# Designing a minibinder for a GerMN domain-containing protein from Pseudonocardiaceae

Target sequence: MRRLVVAVVLLVTGCGVRPTDPIAGSPATGALVFLVRNDAVEPVLRATRHQTDPSAALRLLAEGPSEVEQANGYRSEVPREAEPMTIEDTTVTLPIDVTTLSTVAMTQIACTAAAPGPVTLRGGGHTRGPVGCPG

Starting binder sequence: SRRERLVRIILRQSKLIIQELPDGEDKEESEKFLQKLKQILKKLKKAKSKKAEQEVQQLFQETIQEQKEKIREIAQQIQKFFIRVLQQ

Structure prediction before any mutation:
């Protein structure tokens, strides 16, 4: 508690913005993006300037791994053509035919969407799912 | 087990964050913090209750406060990932 008080004082003296940390990637503003490493779906953290909603996280997923992430064995089975992805409730809409998605890609999307339950994927006149994020 | 998987994910992401730092004092100090983090994650692996997990999170926060100011942002970024992964 005493050590936290010192940290709070430093934040107060250095900041004139809203109660949350402004630019340095506050805890609430990072996005989890689920990529593939060693054939397993794993989260990576993407720093964001704003509170991330599921659609923003899905956009980051479709952008794929960074150069450093690729060098460390991360890949994605979600095609770049999946962008833009939008989500309403538990339905993710894609601009591509969802029957072309691998089961791994579907898992990446479901985990990254962080929906309150399994998601349904719609695109190209087809529907797949429901698909959840395995624990 | 689930906890063992989470520990590996947290440790791997922590190493990646530190690897991206430019060579210098901040990276060297962050690597020392990583060794302390490994001990914290050993405690997480053994935690059998939500109360025990909260105690590990509290230890993490105390450990961050012991770090040089230069690396506190890095340690806080790793803590945020730790918390987010535990909530998954």
């Amino acid at each position: 508690m005493r050590r936290l008080v010192v940290a709070v004082v430093l934040l107060v003296t250095g900041c004139g913005v809203r109660p949350t940390d402004p630019i340095a990637g506050s805890p609430a503003t990072g996005a989890l993006v689920f990529l593939v490493r060693n054939d397993a779906v794993e989260p990576v953290l993407r720093a964001t300037r704003h509170q991330t909603d599921p659609s923003a996280a899905l956009r980051l997923l479709a952008e794929g791994p960074s150069e450093v992430e690729q060098a460390n064995g991360y890949r994605s089975e979600v095609p770049r053509e999946a962008e833009p992805m939008t989500i309403e409730d538990t339905t993710v809409t894609l601009p591509i035919d969802v029957t072309t998605l691998s089961t791994v890609a579907m898992t990446q999307i479901a985990c990254t969407a962080a929906a309150p339950g399994p998601v349904t994927l719609r695109g190209g006149g087809h529907t797949r799912g429901p698909v959840g994020c395995p624990g | 087990s689930r906890r063992e998987r989470l520990v590996r994910i947290i440790l791997r992401q922590s190493k990646l964050i530190i690897q991206e730092l430019p060579d210098g004092e901040d990276k060297e100090e962050s690597e020392k913090f990583l060794q302390k983090l490994k001990q914290i994650l050993k405690k997480l692996k053994k935690a059998k209750s939500k109360k025990a997990e909260q105690e590990v999170q509290q230890l993490f926060q105390e450990t961050i406060q012991e770090q040089k100011e230069k690396i506190r942002e890095i340690a806080q970024q790793i803590q945020k990932f730790f918390i987010r992964v535990l909530q998954q």

All structures and outcomes here are predictions from a model, and none has been checked by experiment.

## 1. Binder F81->W

Is F81->W worth synthesizing if the goal is tighter binding?

Result: No, it is predicted to bind far worse than the baseline, the best design so far, which for now is the starting binder. F81, in binder helix 4, rests against the target's strand residues L32 and L45. With tryptophan, the model finds no reliable binding arrangement. The larger ring may not fit this hydrophobic patch.

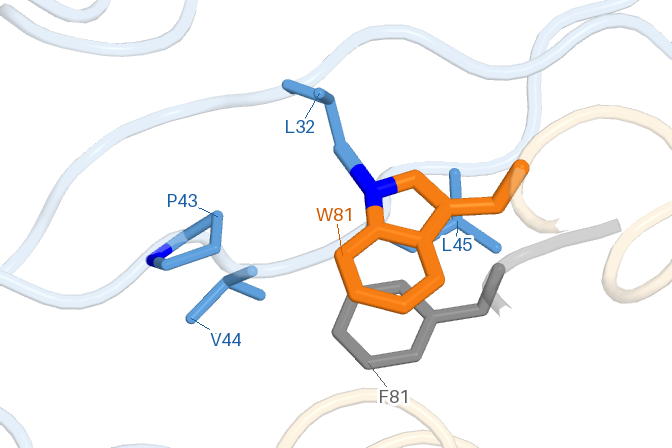
F81->W near target L32, P43, V44 and L45, with the old side chain gray, the new one orange and target residues blue. Dashes in these pictures mark polar contacts in a single prediction; the description keeps to bonds found in a majority of the models.

## 2. Binder Q76->E

Is the Q76->E variant a stronger binder?

Result: No, its predicted binding is about the same, so the baseline stands. The binder shifts on the target, but neither side chain at this helix 4 position makes a lasting contact. The added negative charge apparently has little to act on.

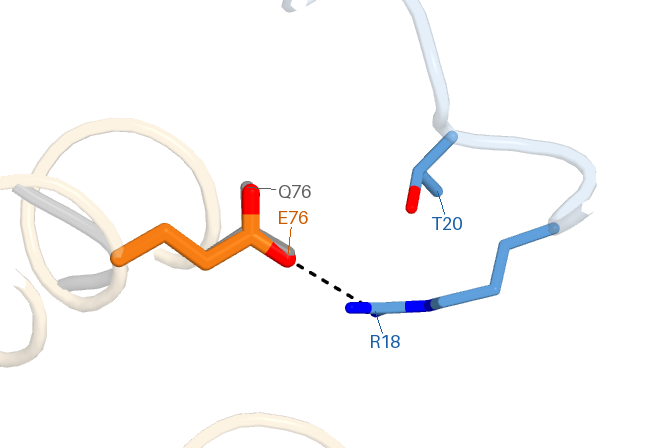
Q76->E with target R18 and T20, the old binder overlaid on the new pose.

## 3. Binder R5->V

Would dropping R5->V from the panel mean missing a better binder?

Result: No, predicted binding falls sharply. R5, in helix 1, only grazes target V41, yet the valine variant cannot be placed on the target with confidence. So light a contact does not explain so large a loss.

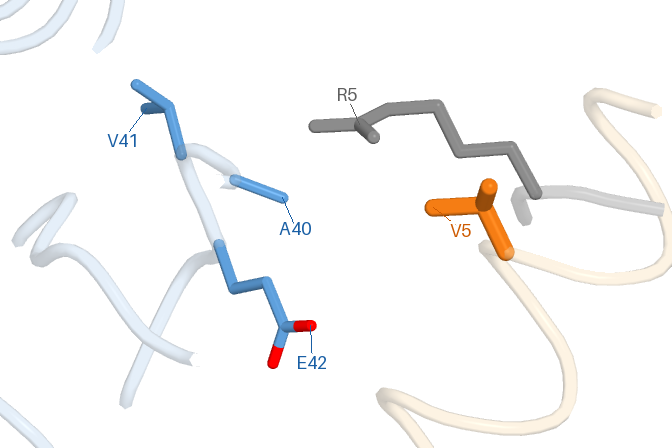
R5->V beside target A40, V41 and E42.

## 4. Binder L16->A

L16->A: keep or toss?

Result: Toss; modelled binding is much worse. L16, in helix 1, lies against target N72 and Y74, and with alanine no dependable pose emerges. A lone methyl group is probably too short to cover that surface.

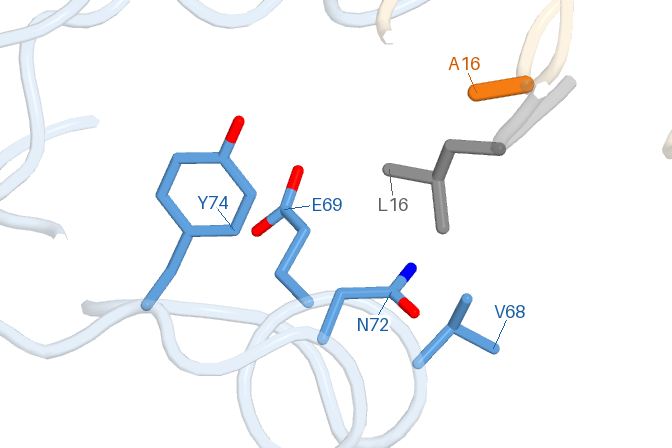
L16->A facing target V68, E69, N72 and Y74.

## 5. Binder Q19->A

Does Q19->A merit synthesis in a search for tighter binding?

Result: Probably not; predicted binding is essentially unchanged, and Q19 stays. This helix 1 glutamine just brushes target N72, while alanine has no consistent contact. The touch seems to contribute little.

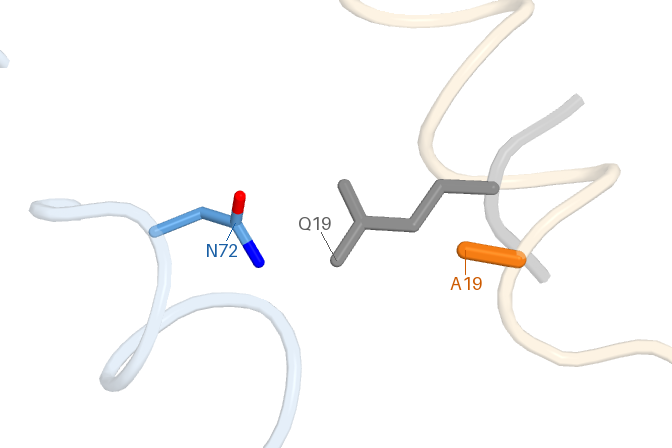
Q19->A near target N72.

## 6. Binder Q77->L

Does the Q77->L variant bind more strongly?

Result: Yes, it is predicted to, and it becomes the baseline. Q77, in helix 4, sits against target L45. Leucine keeps that contact and adds the target's loop residues T29 and A47. A nonpolar side chain plausibly suits these carbon-rich neighbours better than an amide, which is costly to strip of water.

Other contacts form too. Binder I17 meets target L45, binder Q13 hydrogen-bonds to target Y74, and binder K80 hydrogen-bonds to the backbone of target A28.

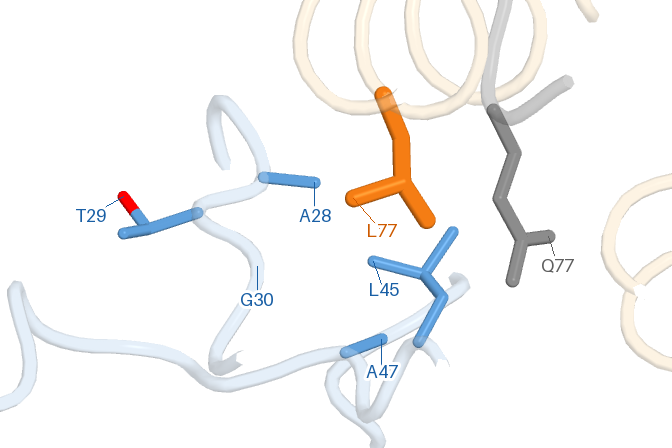
Q77->L among target A28, T29, G30, L45 and A47.

## 7. Binder E73->Y

If E73->Y is left off the panel, is a better binder lost?

Result: No, computed binding declines. E73, in helix 4, skims target A24, S26, P27 and A28. Tyrosine settles more firmly against P27 and A28, but the binder moves. Making room for the ring may disturb the wider fit, so closer local packing need not be a gain.

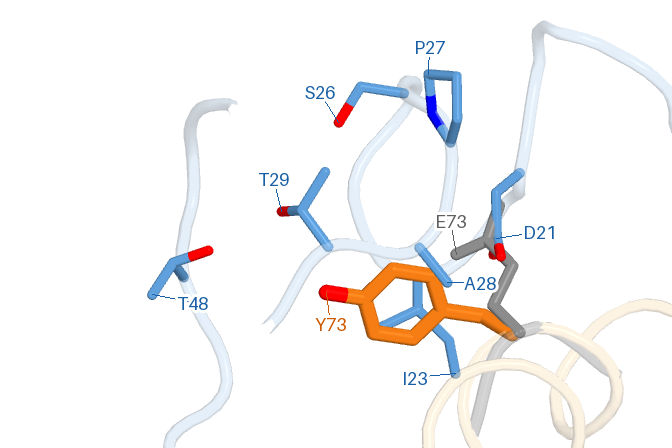
E73->Y near target S26, P27, A28 and T29, the old binder overlaid on the new pose.

## 8. Binder Q13->N

Keep or toss Q13->N?

Result: Either; predicted binding holds about level, and the baseline retains Q13. This helix 1 glutamine contacts target V44 and L45 and hydrogen-bonds to Y74 and the L45 backbone. The shorter asparagine keeps the packing and the L45 bond, but trades Y74 for the backbone of P43.

As the pose adjusts, binder Q19 meets target V68. Binder E20 hydrogen-bonds to target S66 but also approaches the like-charged E69. These gains and costs may cancel.

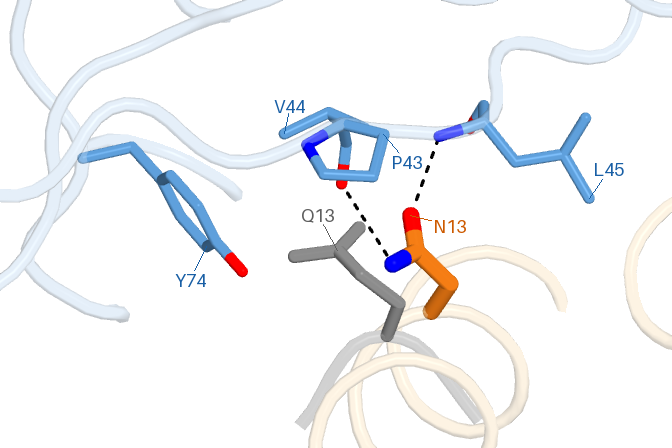
Q13->N beside target P43, V44, L45 and Y74.

## 9. Binder I9->T

Is I9->T worth making for tighter binding?

Result: No, it is expected to bind far worse. I9, in helix 1, covers the target's strand residues E42 and P43, whereas threonine reaches only P43. Binder R5 also loses a hydrogen bond that it makes in this baseline to the backbone of target V41. The smaller, more polar side chain probably seats this end of the helix poorly.

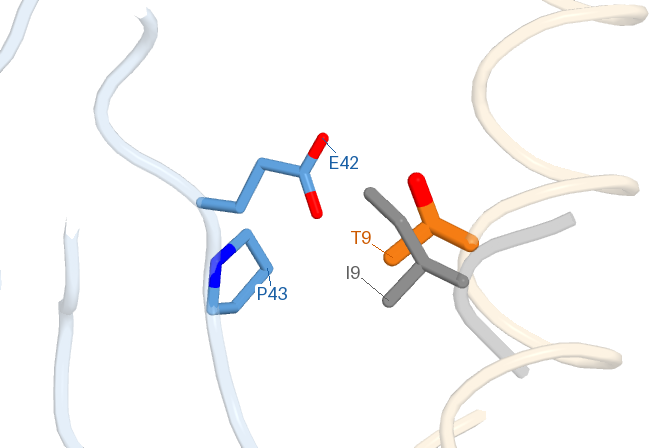
I9->T against target E42 and P43.

## 10. Binder R84->I

Is R84->I the stronger binder?

Result: No, it is far weaker in the model. R84, in helix 4, lies along target L32 and hydrogen-bonds to the backbone of G30. Isoleucine keeps the L32 contact, but its side chain cannot form a hydrogen bond. Losing arginine's reach and polar, positive tip may account for the drop.

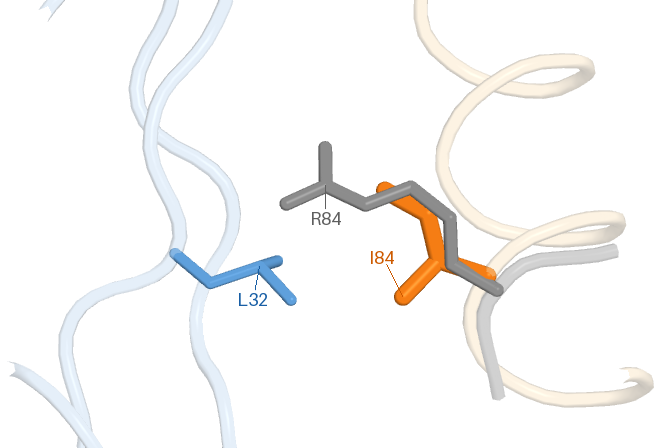
R84->I at target L32, the old binder overlaid on the new pose.

## 11. Binder E20->R

Would cutting E20->R from the panel sacrifice a better binder?

Result: No, it is predicted to bind about equally, so E20 stays. The glutamate, in helix 1, leans on target V68. Arginine instead hydrogen-bonds to target S66 and forms a salt bridge with E69. These polar contacts may only repay the lost packing and the cost of displacing water.

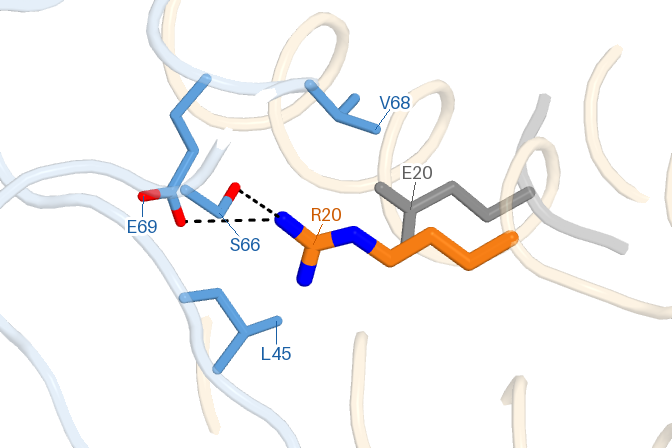
E20->R with target S66, V68 and E69.

## 12. Binder I74->H

I74->H: should it stay or go?

Result: It goes; predicted binding worsens. Neither residue at this helix 4 position touches the target consistently. The binder shifts, and its Q19 gains packing on target V68 and a hydrogen bond to N72. These contacts do not explain the decline, though histidine might disturb the binder's own packing.

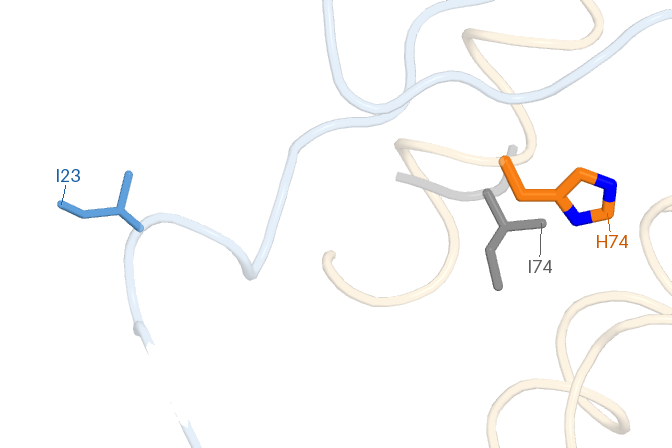
I74->H with target I23.

## 13. Binder L16->M

For tighter binding, is L16->M worth synthesizing?

Result: Yes, likely so; predicted binding improves, and this variant, which also carries L77, becomes the baseline. Before the swap, L16 rests only on target N72. Methionine spreads across V68, E69 and N72 of the target's helix and Y74 in a loop, and binder Q88 gains a contact with target F34.

Together with the alanine variant, this suggests that the site rewards reach. Methionine's long, flexible chain can follow a surface that branched leucine covers only in part.

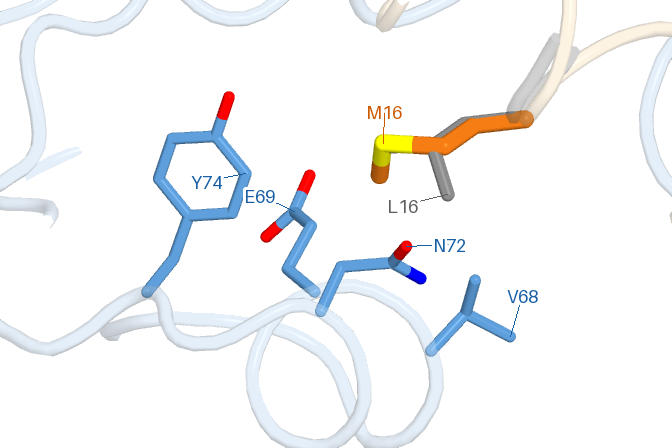
L16->M facing target V68, E69, N72 and Y74.

## 14. Binder R84->E

Does R84->E strengthen binding?

Result: No, it is predicted to weaken it. Both side chains contact target L32, but with glutamate the pose changes and binder I17 leaves target L45. In this baseline R84 shows no hydrogen bond to target G30, so that bond alone cannot explain why both replacements fare worse. Arginine's length or positive charge may be what matters.

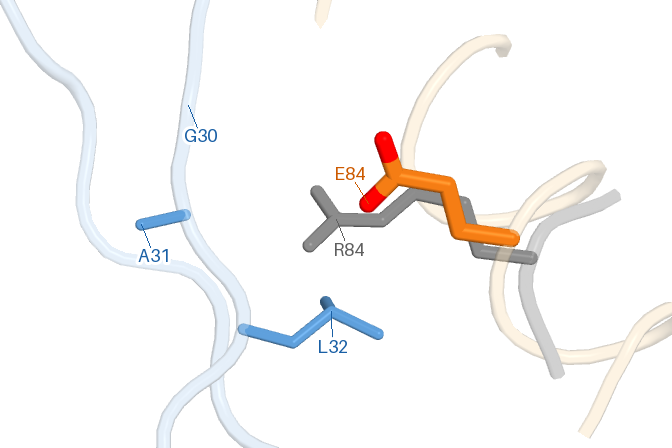
R84->E beside target G30, A31 and L32.

## 15. Binder R5->V

On the current baseline, would skipping R5->V mean overlooking a better binder?

Result: No, modelled binding declines. Here R5 hydrogen-bonds to the backbone of target V41, while valine makes no persistent contact. Valine loses on both baselines, which suggests a need for a long, polar side chain. It also favors helices less than arginine does, which could contribute in both cases.

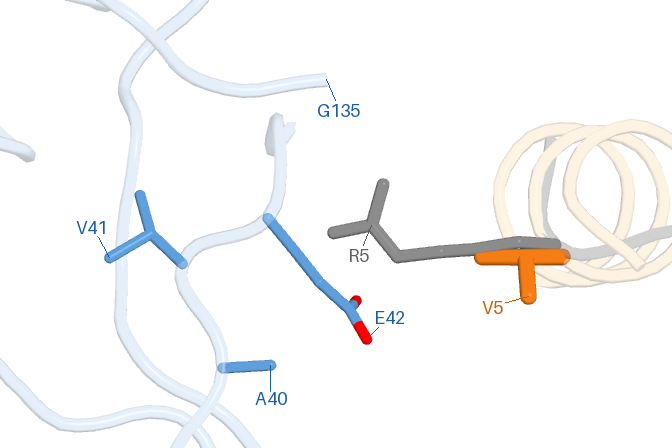
R5->V with target A40, V41, E42 and G135.

## 16. Binder E20->W

E20->W: keep it or toss it?

Result: Toss it; computed binding is weaker. Tryptophan rests on target V68 as glutamate does, so its bulk brings no new partner. The binder moves, and its Q88 loses target F34. Since arginine is tolerated here, the position may prefer a flexible, charged side chain to a large, rigid ring.

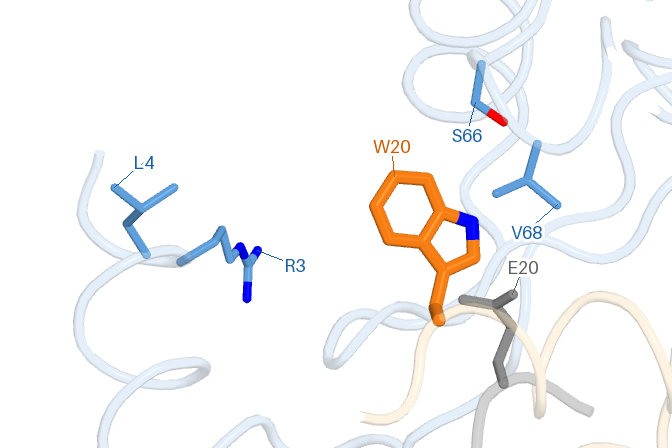
E20->W near target S66 and V68.

## 17. Binder V85->A

Is V85->A worth ordering to get tighter binding?

Result: No, it is expected to bind worse. V85, in helix 4, lightly touches target P43. Alanine loses that touch and the pose shifts. Valine may help hold the helix in position, although the contact alone says little about why.

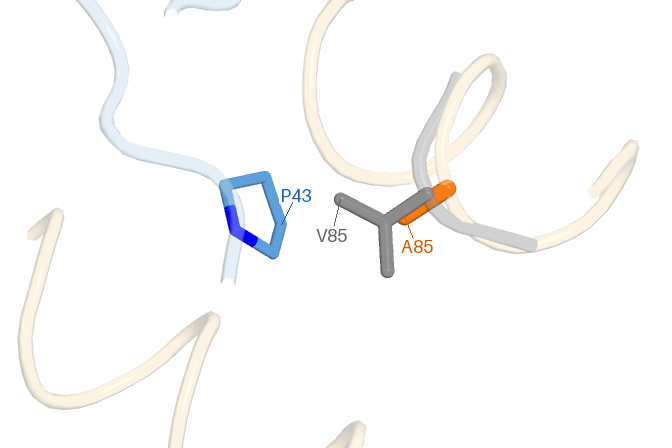
V85->A near target P43.

## 18. Binder R2->F

Is the R2->F variant a tighter binder?

Result: No, its predicted binding is weaker. Both side chains, near the start of helix 1, only graze target G135. With phenylalanine the binder repositions, and its Q88 parts from target F34. The ring seems to find no hydrophobic surface to bury, but the local contacts leave the cause unclear.

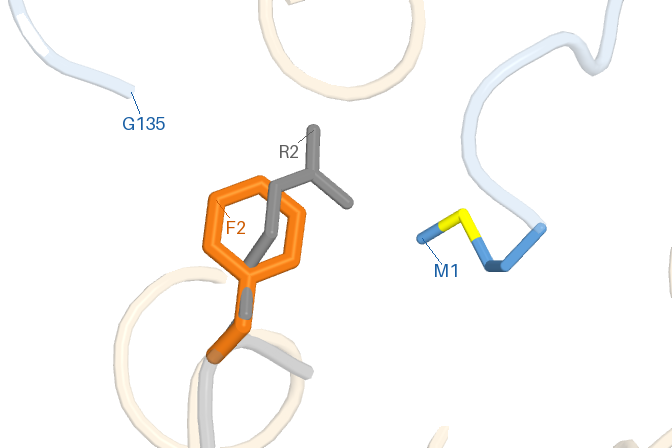
R2->F with target M1 and G135, the old binder overlaid on the new pose.

## 19. Binder Q13->N

With M16 in place, would dropping Q13->N mean missing a better binder?

Result: Yes, keep it; it is predicted to bind better and becomes the baseline. Asparagine gives up glutamine's hydrogen bond to target Y74 and its packing on V44. It retains the packing and backbone hydrogen bond at L45 and adds a bond to the P43 backbone. The pose shifts, with binder Q19 gaining target V68 and binder Q88 losing target F34.

The same swap is neutral in variant 8, whose baseline differs only in having L16. Perhaps methionine, which covers target Y74, makes the bond to that residue easier to give up.

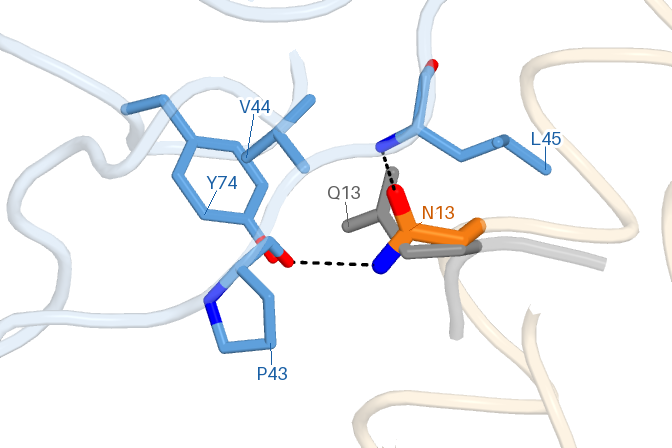
Q13->N beside target P43, V44, L45 and Y74.

## The final design

The best design carries Q77->L/L16->M/Q13->N. It is predicted to bind far better than the starting binder, and its interface is modelled with confidence.

Final binder sequence: SRRERLVRIILRNSKMIIQELPDGEDKEESEKFLQKLKQILKKLKKAKSKKAEQEVQQLFQETIQEQKEKIREIAQLIQKFFIRVLQQ

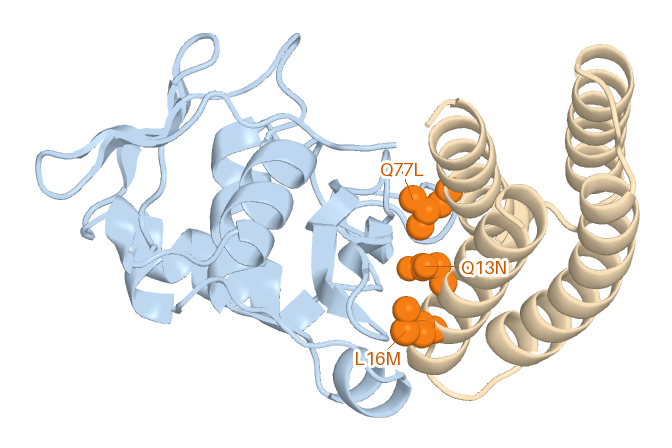
The final complex, with the target pale blue, the binder pale orange and side chains that differ from the start as orange spheres.

## What this target wants from a binder

The predictions favor nonpolar side chains of well-matched size around target L45. From binder helix 4, L77 contacts target P27, T29, L45 and A47, while F81 covers L32, P43 and L45. From helix 1, I17 also meets L45, I9 rests on E42, and the flexible M16 spans V68, E69, N72 and Y74.

They also favor polar groups that reach the target's backbone. With M16 present, the short amide of binder N13 does best, bonding to target P43 and L45. Arginine is preferred to the replacements tried at binder positions 5 and 84. Binder K80 bonds to the backbone of target A28, and binder R12 forms a salt bridge with target E42 and a hydrogen bond to Y74, despite lying near the like-charged R37. Neither K80 nor R12 is swapped here, so their importance is inferred from contacts alone.

The predictions argue against smaller side chains at binder positions 9, 16 and 85, tryptophan at 20 or 81, aromatic rings at 2 or 73, and histidine at 74. Alanine at 19, arginine at 20 and glutamate at 76 are tolerated without gain. Extra contacts alone do not ensure better predicted binding, and a swap that is neutral on one baseline can help once a neighbour changes.